# Reading a Binding Surface: Substitutions in a Minibinder Against a DUF488 Family Protein

The surface covered by this binder belongs to a DUF488 family protein from Variovorax. It combines a greasy patch with charged residues around it, so a binder has to fill space and match polar groups at once.

Target sequence: MRAAVHSLISRSYPTRVSRRPRLKYAAGTLLVKRARDSISDDDGLRILVDRRWPAGMTKQRVGADLWLREAGPSIALQRWRCRLHTSSGWESFCRKYRAELAEHEDLLCLLDDLLCRSRLTLLFDASDASHNGAVVLRDVLNERRGRAEALWRSDA

Starting minibinder, 91 residues: MSEEKEVTLELTDEEYAVFGNYFLDEGKFVEEDYLFLLKIQIPVFKYFEKKEKKGLPPDYDEDNPEDVKEFNKYVKSIRKKLEKLLEEAEE

Computed backbone of the complex, before any changes:
């Protein structure tokens, strides 16, 4: 740690980057993916949205660009969900998590901004790929974008 | 090729610890995407600068004013360094 960290950007790519996987899939595309699934060049910005690190996985294997813990369901909500065993209580989980997200408008605005800059892939480490926090967060972000697009069109 | 401008993000140990809570490979920018990552990292640190009292990493107690002040100091310093790096990279 005493050795200075040299975040060396030893070579700049030109502003017209020849390898463009993250730019090829225009901003506004929002994906959800297991942290344990294969990393794709098409994933864009990979954001881990769980409060806990995926057990037994290395940084390289997860491949997250950003770990945004506060975007995930609270620890209390995760404990509540674990007591109910899987799909039972899904509607209640969604309602509770959406209520948590509603208290963090500035976080949602950050994610809106990042989505305008890049494709985002929200990473999760849950057993149920259809019923988890990342799916709810994706839906919230898509709903916000749908509302914003409707307002833009009404100004025509 | 060797004429491309080279920039270095230099963080103190304390700043590096804060930075590493959020950006897992930030000690090594991927060469082909470094400008893109700077443009992502800056808004993230601006967000943390505005949210100085919540979402602190485990080493900082949000109920301790000195911890909040210290965290905000490092976040602001990192943001400024990232903005300077982006300006230098975009000639």
């Amino acid at each position: 740690m005493r050795a200075a960290v040299h975040s060396l950007i030893s070579r700049s790519y030109p502003t017209r980057v020849s390898r463009r996987p993250r730019l090829k899939y225009a901003a506004g595309t929002l994906l959800v993916k297991r942290a344990r699934d294969s990393i794709s060049d098409d994933d864009g910005l990979r954001i881990l949205v769980d409060r806990r690190w995926p057990a037994g996985m290395t940084k390289q294997r997860v491949g997250a660009d950003l770990w945004l813990r506060e975007a995930g369901p609270s620890i209390a909500l995760q404990r509540w969900r674990c007591r109910l065993h899987t799909s039972s209580g899904w509607e209640s989980f969604c309602r509770k998590y959406r209520a948590e997200l509603a208290e963090h408008e500035d976080l949602l605005c950050l994610l809106d901004d990042l989505l305008c800059r890049s494709r985002l892939t929200l990473l999760f480490d849950a057993s149920d790929a259809s019923h988890n926090g990342a799916v709810v967060l994706r839906d919230v972000l898509n709903e916000r974008r749908g509302r914003a697009e409707a307002l833009w069109r009404s100004d025509a | 090729m060797s004429e491309e401008k080279e920039v270095t993000l230099e963080l103190t140990d304390e700043e590096y610890a804060v930075f590493g809570n959020y950006f897992l490979d930030e000690g090594k920018f991927v060469e082909e995407d470094y400008l893109f990552l700077l443009k992502i990292q800056i808004p993230v640190f601006k967000y943390f600068e505005k949210k100085e009292k919540k979402g602190l990493p485990p080493d900082y107690d949000e109920d301790n004013p000195e911890d909040v002040k210290e965290f905000n100091k490092y976040v602001k310093s990192i943001r400024k360094k990232l903005e300077k790096l982006l300006e230098e990279a975009e000639e």

In the starting model, the binder's long second helix lay against target Leu45, Leu107, Leu110 and Leu114, with target Asp106 and Arg117 close by. The end of its first helix and the loop after it reached target Trp53, Lys59, Leu66, Trp67 and Arg69. Structures and binding changes alike were computed, and no measurement has confirmed them.

Each trial below was compared with the reference, meaning the best design up to that point.

## p.Pro43Tyr/p.Tyr47Arg

Trial 1 made two substitutions on helix 2 of the binder, and together they were predicted to impair binding strongly. The reference was kept. Pro43 had only grazed target Leu110, Asp113 and Arg117, while Tyr47 lay against Asp106, Leu107 and Leu110. The variant had no reliable modelled placement, so its new contacts cannot be read. Arginine may have suited the leucines less well than tyrosine's aromatic ring, though the pair was not separated.

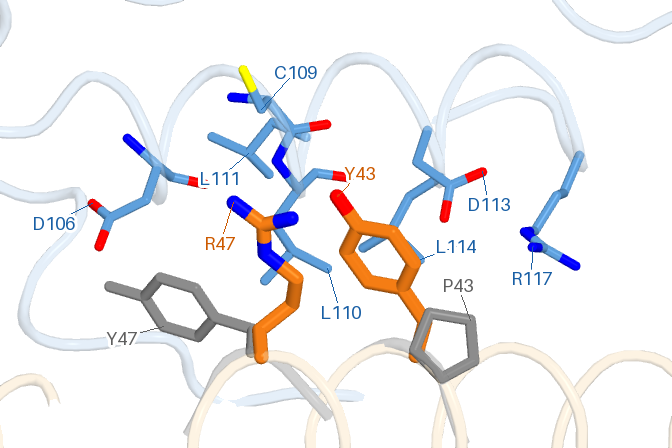
Binder p.Pro43Tyr and p.Tyr47Arg, with the old side chains in gray, the new ones in orange and target residues including Asp106, Leu110, Asp113 and Arg117 in blue, the variant laid onto the earlier design's pose. Each close-up shows one of several predicted models, with close polar atoms joined by dashes; the discussion ignores those that don't recur across predictions.

## p.Tyr47Val/p.Phe48Asn

For trial 2, again on helix 2, the predicted effect was negative and large, and the reference stayed in place. Tyr47 had the contacts just described; its neighbor Phe48 made only slight contact with target Leu68 and Glu70. Once more the model gave no dependable pose. Valine is much smaller than tyrosine and may have left the leucine patch poorly covered, but Asn48 changed at the same time.

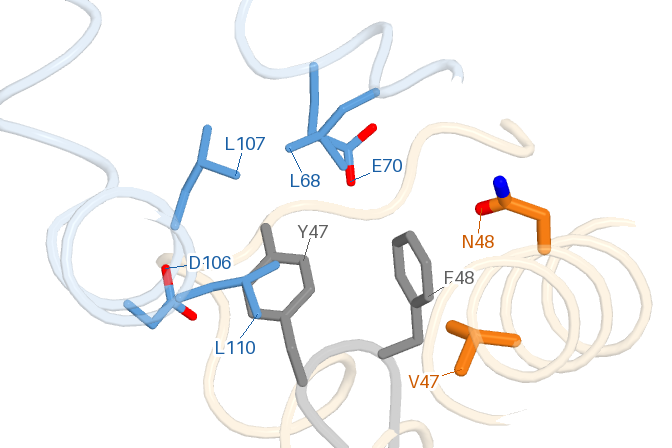
Binder p.Tyr47Val and p.Phe48Asn near target Leu68, Glu70, Asp106, Leu107 and Leu110, the variant laid onto the earlier design's pose.

## p.Glu26Tyr/p.Leu85Tyr

Trial 3 placed one tyrosine in the loop after helix 1 and another on helix 3. Binding was predicted to be strongly impaired, and the reference did not change. Neither position held a lasting contact with the target before or after. The binder shifted, and its Leu24 lost target Trp53. The contacts do not show why the predicted loss was so large.

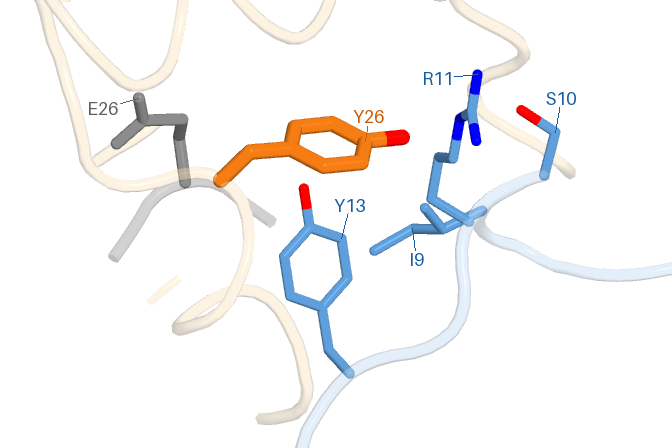
Binder p.Glu26Tyr near target Ile9, Ser10, Arg11 and Tyr13, with the old binder laid onto the new pose.

## p.Asn21Tyr/p.Phe29Tyr

In trial 4, substitutions at the end of helix 1 and in the following loop were predicted to improve binding, and this design became the reference. Asn21 had offered target Arg69 a backbone hydrogen bond. Tyr21 kept it, and its side chain added a hydrogen bond and packing on the same arginine. Phe29 had no steady partner, whereas Tyr29 packed against target Tyr13 and hydrogen-bonded to Arg22. Tyrosine's mix of ring and hydroxyl probably suits these neighbors, although a shift in pose also brought new contacts elsewhere.

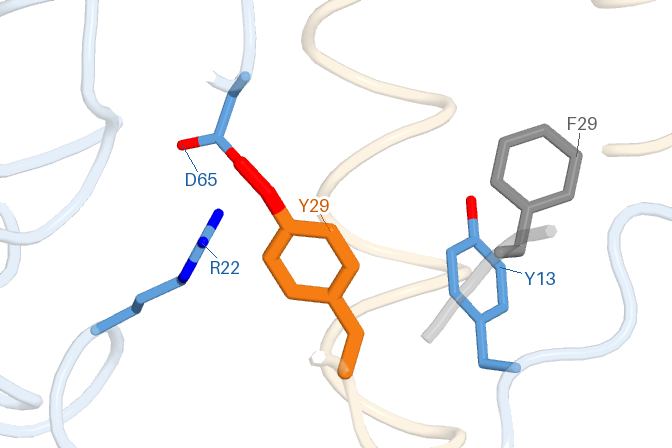
Binder p.Phe29Tyr near target Tyr13, Arg22 and Asp65, with the old binder laid onto the new pose.

## p.Asp13Lys/p.Leu24Pro/p.Pro43Leu

The predicted effect of trial 5 was positive, and all three substitutions were carried forward. On helix 1, Asp13 had barely met target Ser7, and Lys13 met nothing steadily. In the loop, Pro24 gave up a backbone pairing with target Asp65 but packed on Trp53, Lys59 and Trp67. On helix 2, Leu43 turned a glancing contact into packing on Leu110, Asp113 and Arg117. That added nonpolar contact may have helped, but there were costs too: binder Asp25 lost its salt bridge with target Arg11. No single substitution can take the credit.

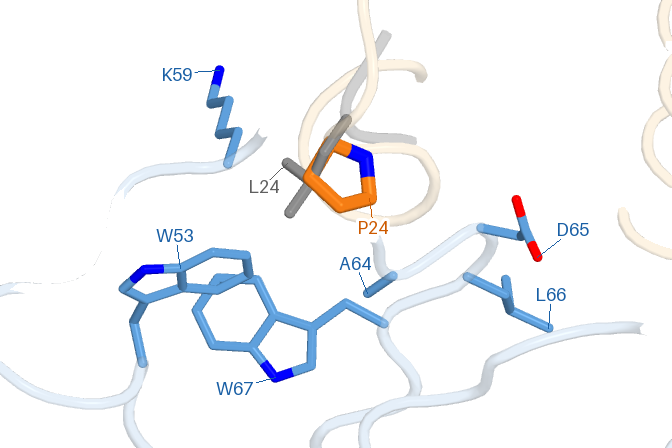
Binder p.Leu24Pro near target Trp53, Lys59, Ala64, Asp65, Leu66 and Trp67.

## p.Leu9Tyr/p.Tyr34Gln/p.Leu56Lys

Trial 6 was predicted to impair binding by a wide margin, so the reference was unchanged. Leu9, in the binder's early loop, had packed on target Tyr13. Tyr34 on helix 2 had no steady partner, and Leu56, in the loop beyond that helix, only brushed target Glu70. The variant's placement was too uncertain to interpret, and the earlier contacts do not single out a cause.

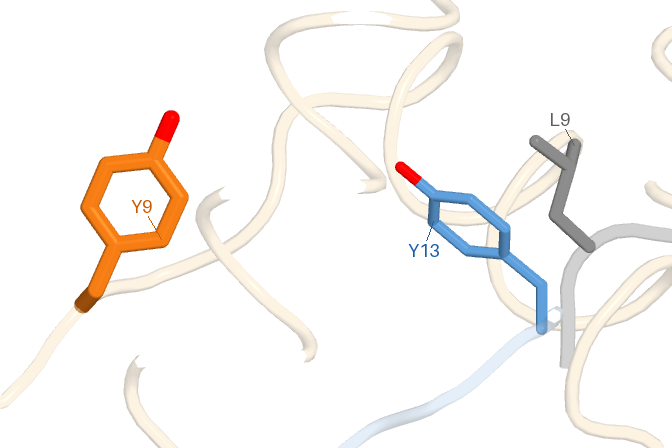
Binder p.Leu9Tyr near target Tyr13, the variant laid onto the earlier design's pose.

## p.Tyr22Asn/p.Asp25Gly

In trial 7, the substitutions at the end of helix 1 and in the adjoining loop were predicted to improve binding, and the result became the reference. Asn22 preserved the backbone pairing with target Trp67 that Tyr22 had made, so the tyrosine side chain was not needed for it. Gly25 exchanged Asp25's salt bridge with target Arg20 for a backbone pairing with Ala64. As the pose shifted, binder Tyr29 and Asp33 both packed on target Leu23. Glycine's lack of a side chain may have let the loop sit closer, but the two changes were not tested apart.

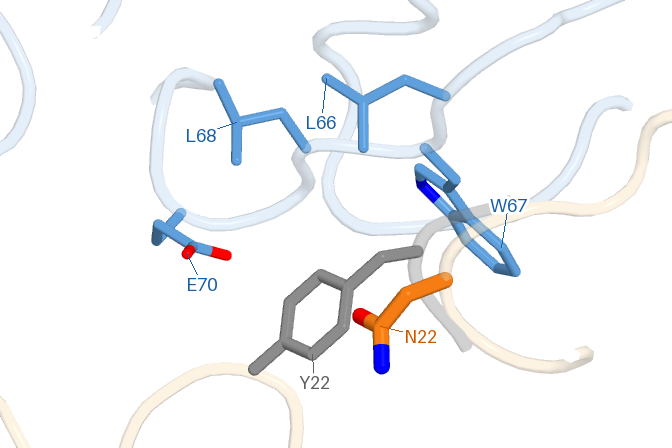
Binder p.Tyr22Asn near target Leu66, Trp67, Leu68 and Glu70.

## p.Leu9Met/p.Asp33Met

Trial 8 had a large negative predicted effect, and the reference was retained. Leu9, now against target Leu8, lost that contact as methionine. Asp33, near the start of helix 2, had packed on Pro21 and Leu23 and hydrogen-bonded to the backbone of Arg22 and Leu23; Met33 held none of this. A likely factor is that methionine cannot replace aspartate's charged, hydrogen-bonding group, though Met9 may have contributed.

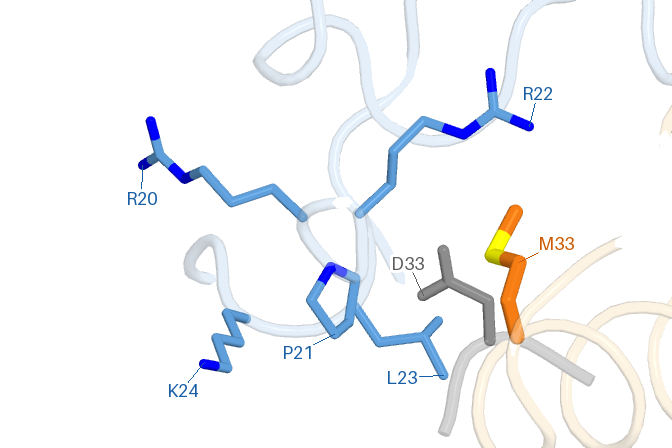
Binder p.Asp33Met near target Arg20, Pro21, Arg22, Leu23 and Lys24.

## p.Phe19Leu/p.Glu26Leu

With trial 9, predicted binding was essentially unchanged, and the reference was kept. Phe19 on helix 1 lost its packing on target Leu8, and Glu26 in the loop lost target Lys59. Binder Gly25 also lost its pairing with Ala64. Against that, binder Lys5 gained backbone hydrogen bonds and packing at target Thr15. These gains and losses may have roughly offset one another.

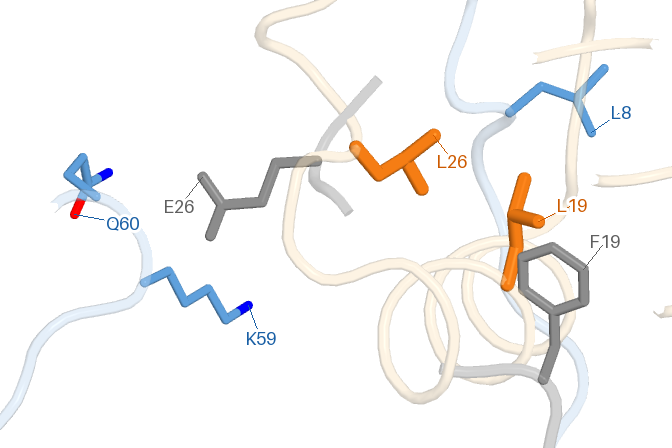
Binder p.Phe19Leu and p.Glu26Leu near target Leu8, Lys59 and Gln60.

## p.Glu4Met/p.Leu37Val/p.Val44Ile

Trial 10 was predicted to impair binding strongly, leaving the reference as it was. Near the binder's start, Glu4 had a salt bridge with target Arg11; Met4 packed on Pro14 instead. On helix 2, Val37 lost Leu37's contact with target Leu23, while Ile44 kept Leu66 and Leu110 and added Leu114. The binder settled in a different pose. Losing a negative charge opposite an arginine is one plausible cost, but it was not isolated.

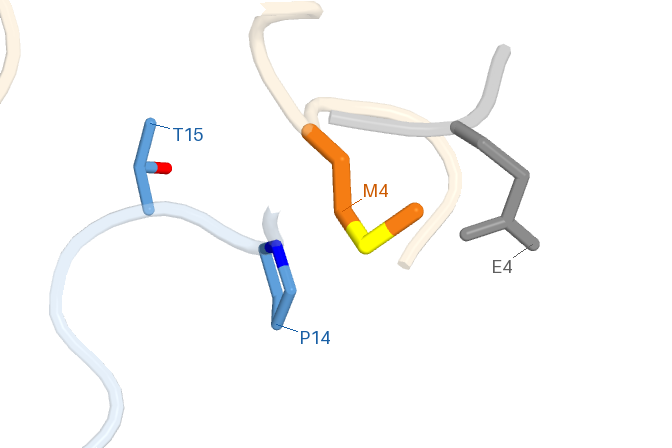
Binder p.Glu4Met near target Pro14 and Thr15, with the old binder laid onto the new pose.

## p.Phe23Lys/p.Gly27Gln/p.Tyr29Phe

All three substitutions in trial 11 lay in the loop between helices 1 and 2. The predicted effect was negative and large, and none was adopted. Lys23 lost Phe23's packing on target Leu66. Gln27 only skimmed Thr15 and Arg16. Phe29 gave up Tyr29's hydrogen bond to Asp65 and its contact with Leu23, packing on Thr15 instead. A charged lysine is a poor stand-in for phenylalanine against leucine, which may explain part of the loss.

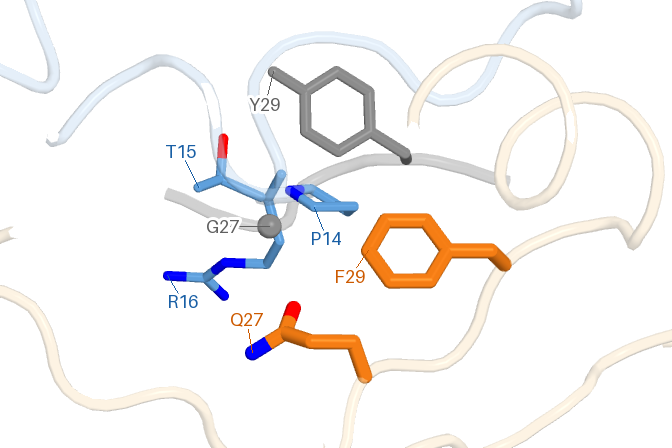
Binder p.Gly27Gln and p.Tyr29Phe near target Pro14, Thr15 and Arg16, with the old binder laid onto the new pose.

## p.Leu38Phe/p.Ile40Met

Trial 12 was predicted to impair binding severely, and the reference held. On helix 2, Leu38 had only a slight contact with target Leu8, which Phe38 lost. Met40 kept Ile40's packing on Leu45 and Leu114 and even added Arg117. The overall pose was different, yet these local contacts do not account for the size of the drop.

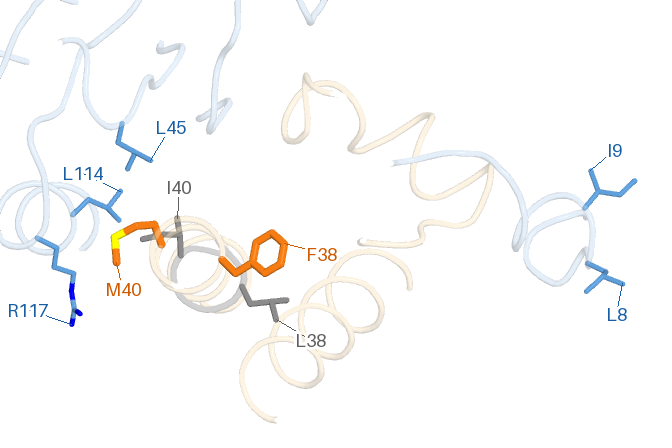
Binder p.Leu38Phe and p.Ile40Met near target Leu8, Ile9, Leu45, Leu114 and Arg117.

## p.Glu6Ile/p.Pro24Leu/p.Leu43Lys

For trial 13, the predicted effect was strongly negative, and the reference was not replaced. In the early loop, Ile6 lost Glu6's hydrogen bond to target Ser7 and its packing on Ser10. Leu24 packed on Leu45 and Leu66 but gave up Trp53, Lys59, Ala64 and Trp67. Lys43 formed a salt bridge with Asp113 in place of packing on Arg117. Lysine's positive charge suits Asp113 but not nearby Arg117, so the new bridge may have brought little net benefit.

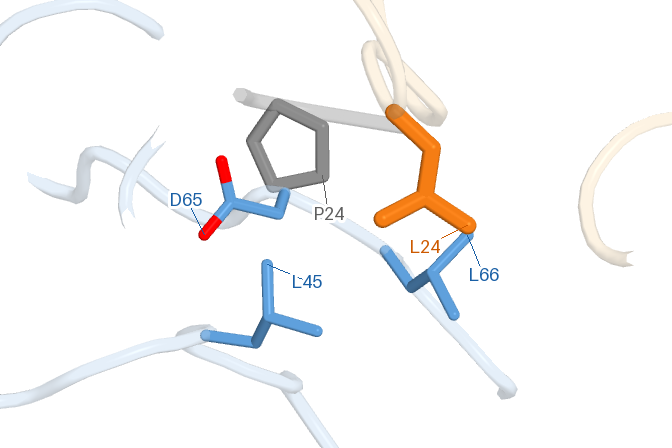
Binder p.Pro24Leu near target Leu45, Asp65 and Leu66, with the old binder laid onto the new pose.

## p.Phe19Leu/p.Phe36Leu

Trial 14 was predicted to impair binding by a large margin, so the reference remained. Leu19 lost target Leu8 and merely touched Tyr13. On helix 2, Phe36 had packed on Leu23, Lys24, Arg117 and Ser118; Leu36 met Asp113 and Leu114 in a different pose. Since Phe19Leu had also appeared in the nearly neutral trial 9, suspicion falls more on losing the larger aromatic side chain at 36, without proving it.

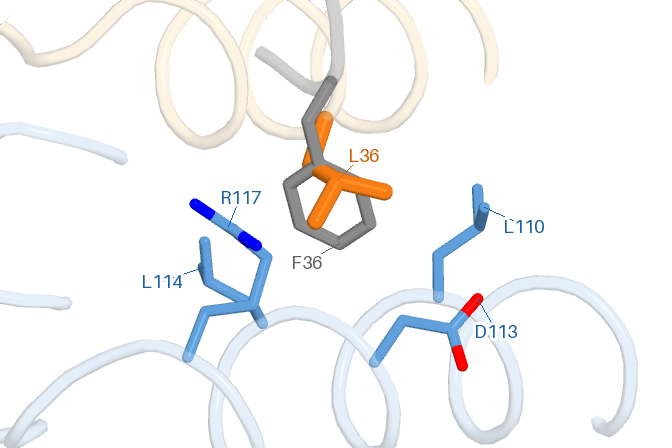
Binder p.Phe36Leu near target Leu110, Asp113, Leu114 and Arg117, with the old binder laid onto the new pose.

## p.Pro24Tyr/p.Tyr29Asn/p.Asp33Glu

In trial 15, binding was predicted to be strongly impaired, and the reference carried on. Tyr24 retained Trp53, Lys59 and Trp67 but lost Ala64 and Leu66. Asn29 lost Leu23 and Asp65, making only faint contacts elsewhere on the target. Glu33 packed on target Tyr25 rather than engaging Pro21, Arg22 and Leu23. Glutamate has aspartate's charge but is longer, which may have disturbed the fit; the changed pose leaves the causes entangled.

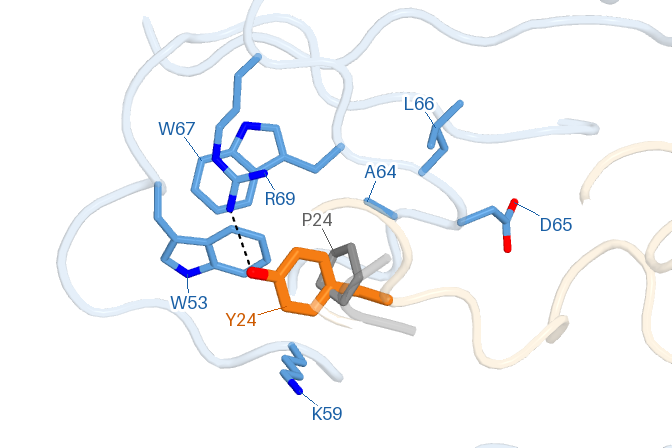
Binder p.Pro24Tyr near target Trp53, Lys59, Ala64, Asp65, Leu66, Trp67 and Arg69.

## p.Leu9Asp/p.Glu32Gln/p.Tyr47His

Trial 16 brought a large negative predicted effect and no change of reference. Leu9 had packed on target Leu8, Glu32 on Pro21, and Tyr47 on Glu70, Asp106, Leu107 and Leu110. No trustworthy pose emerged for the variant. Aspartate at 9 would put a charge where a nonpolar side chain had met leucine, one possible reason among three simultaneous changes.

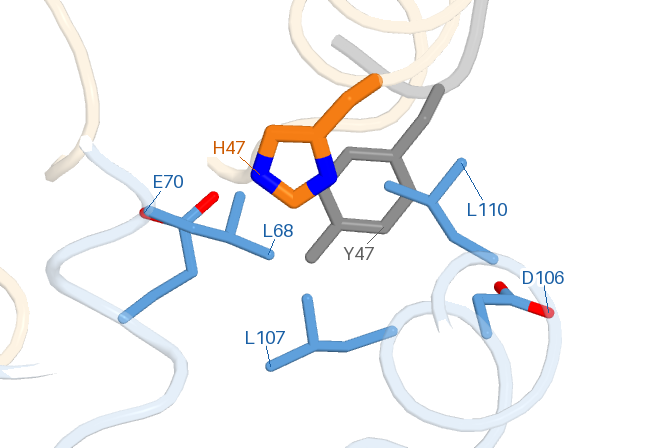
Binder p.Tyr47His near target Leu68, Glu70, Asp106, Leu107 and Leu110, the variant laid onto the earlier design's pose.

## p.Glu10Asp/p.Asn22Asp

Trial 17 was predicted to impair binding strongly, and the reference stood. Asp10, in the early loop, lost Glu10's packing on target Val5. Asp22 packed on Lys59 and its side chain hydrogen-bonded to the backbone of Gln60, but the backbone pairing with Trp67 disappeared. Opposite charges should attract at Lys59, yet in this different pose that was evidently not enough to preserve predicted binding.

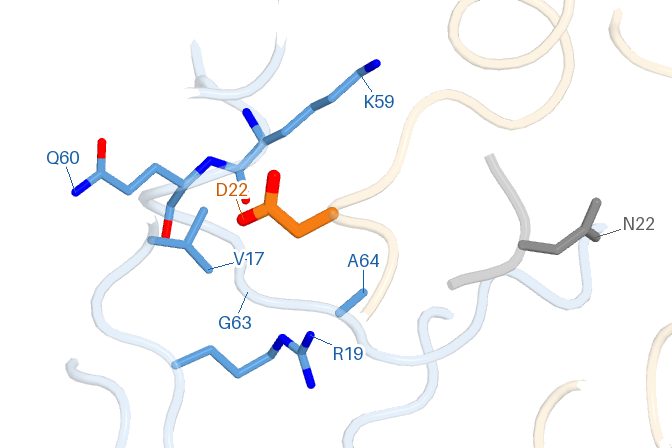
Binder p.Asn22Asp near target Val17, Arg19, Lys59, Gln60, Gly63 and Ala64, with the old binder laid onto the new pose.

## The best design

The best design was the one reached in trial 7, carrying p.Asp13Lys/p.Asn21Tyr/p.Tyr22Asn/p.Leu24Pro/p.Asp25Gly/p.Phe29Tyr/p.Pro43Leu. Its binding was predicted to be far better than that of the starting design.

Final minibinder: MSEEKEVTLELTKEEYAVFGYNFPGEGKYVEEDYLFLLKIQILVFKYFEKKEKKGLPPDYDEDNPEDVKEFNKYVKSIRKKLEKLLEEAEE

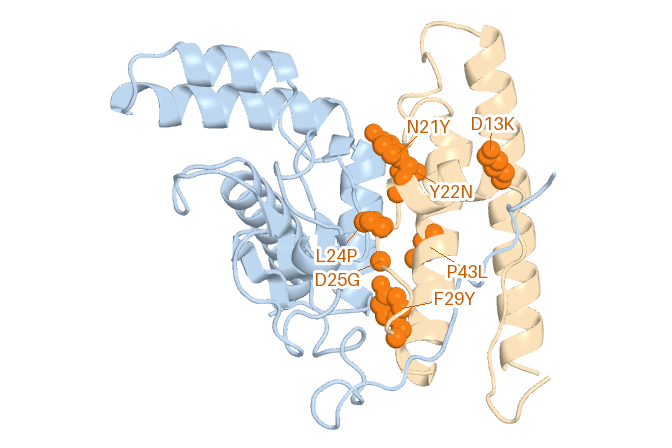
The whole final complex, with the target in pale blue, the binder in pale orange and the side chains that differ from the start shown as orange spheres.

## What this target wants from a binder

The predictions favor a nonpolar, partly aromatic face on helix 2. Tyr47 covers target Leu107 and Leu110, and arginine, valine and histidine there all appeared in strongly impaired variants. Phe36, Ile40 and Val44 complete this face. Leu43 came in with an improvement, while tyrosine and lysine at 43 accompanied losses. Every one of these tests included other substitutions, so they guide choices rather than prove them.

The loop between helices 1 and 2 needs more varied chemistry. Pro24 sits among target Trp53, Lys59, Ala64, Leu66 and Trp67, and Phe23 packs on Leu66. Tyr29 combines contact with Leu23 and a hydrogen bond to Asp65; phenylalanine and asparagine there fared badly in company. Tyr21 suits Arg69, and Asn22 keeps the backbone pairing with Trp67. Gly25 pairs with Ala64 through its backbone.

At the edges, the predictions favor acids placed with care: Glu4 opposite target Arg11, and Asp33 by the backbone of Arg22 and Leu23, where neither methionine nor the longer glutamate did well in combination. Leu9 is best left nonpolar and unaltered, since tyrosine, methionine and aspartate all featured in large predicted losses. Positions 19 and 26 may be more forgiving of leucine, as that pair was nearly neutral.

The main things to avoid are charge against the leucine patch, loss of aromatic side chains that cover it, and trusting one new salt bridge to repay a disturbed pose.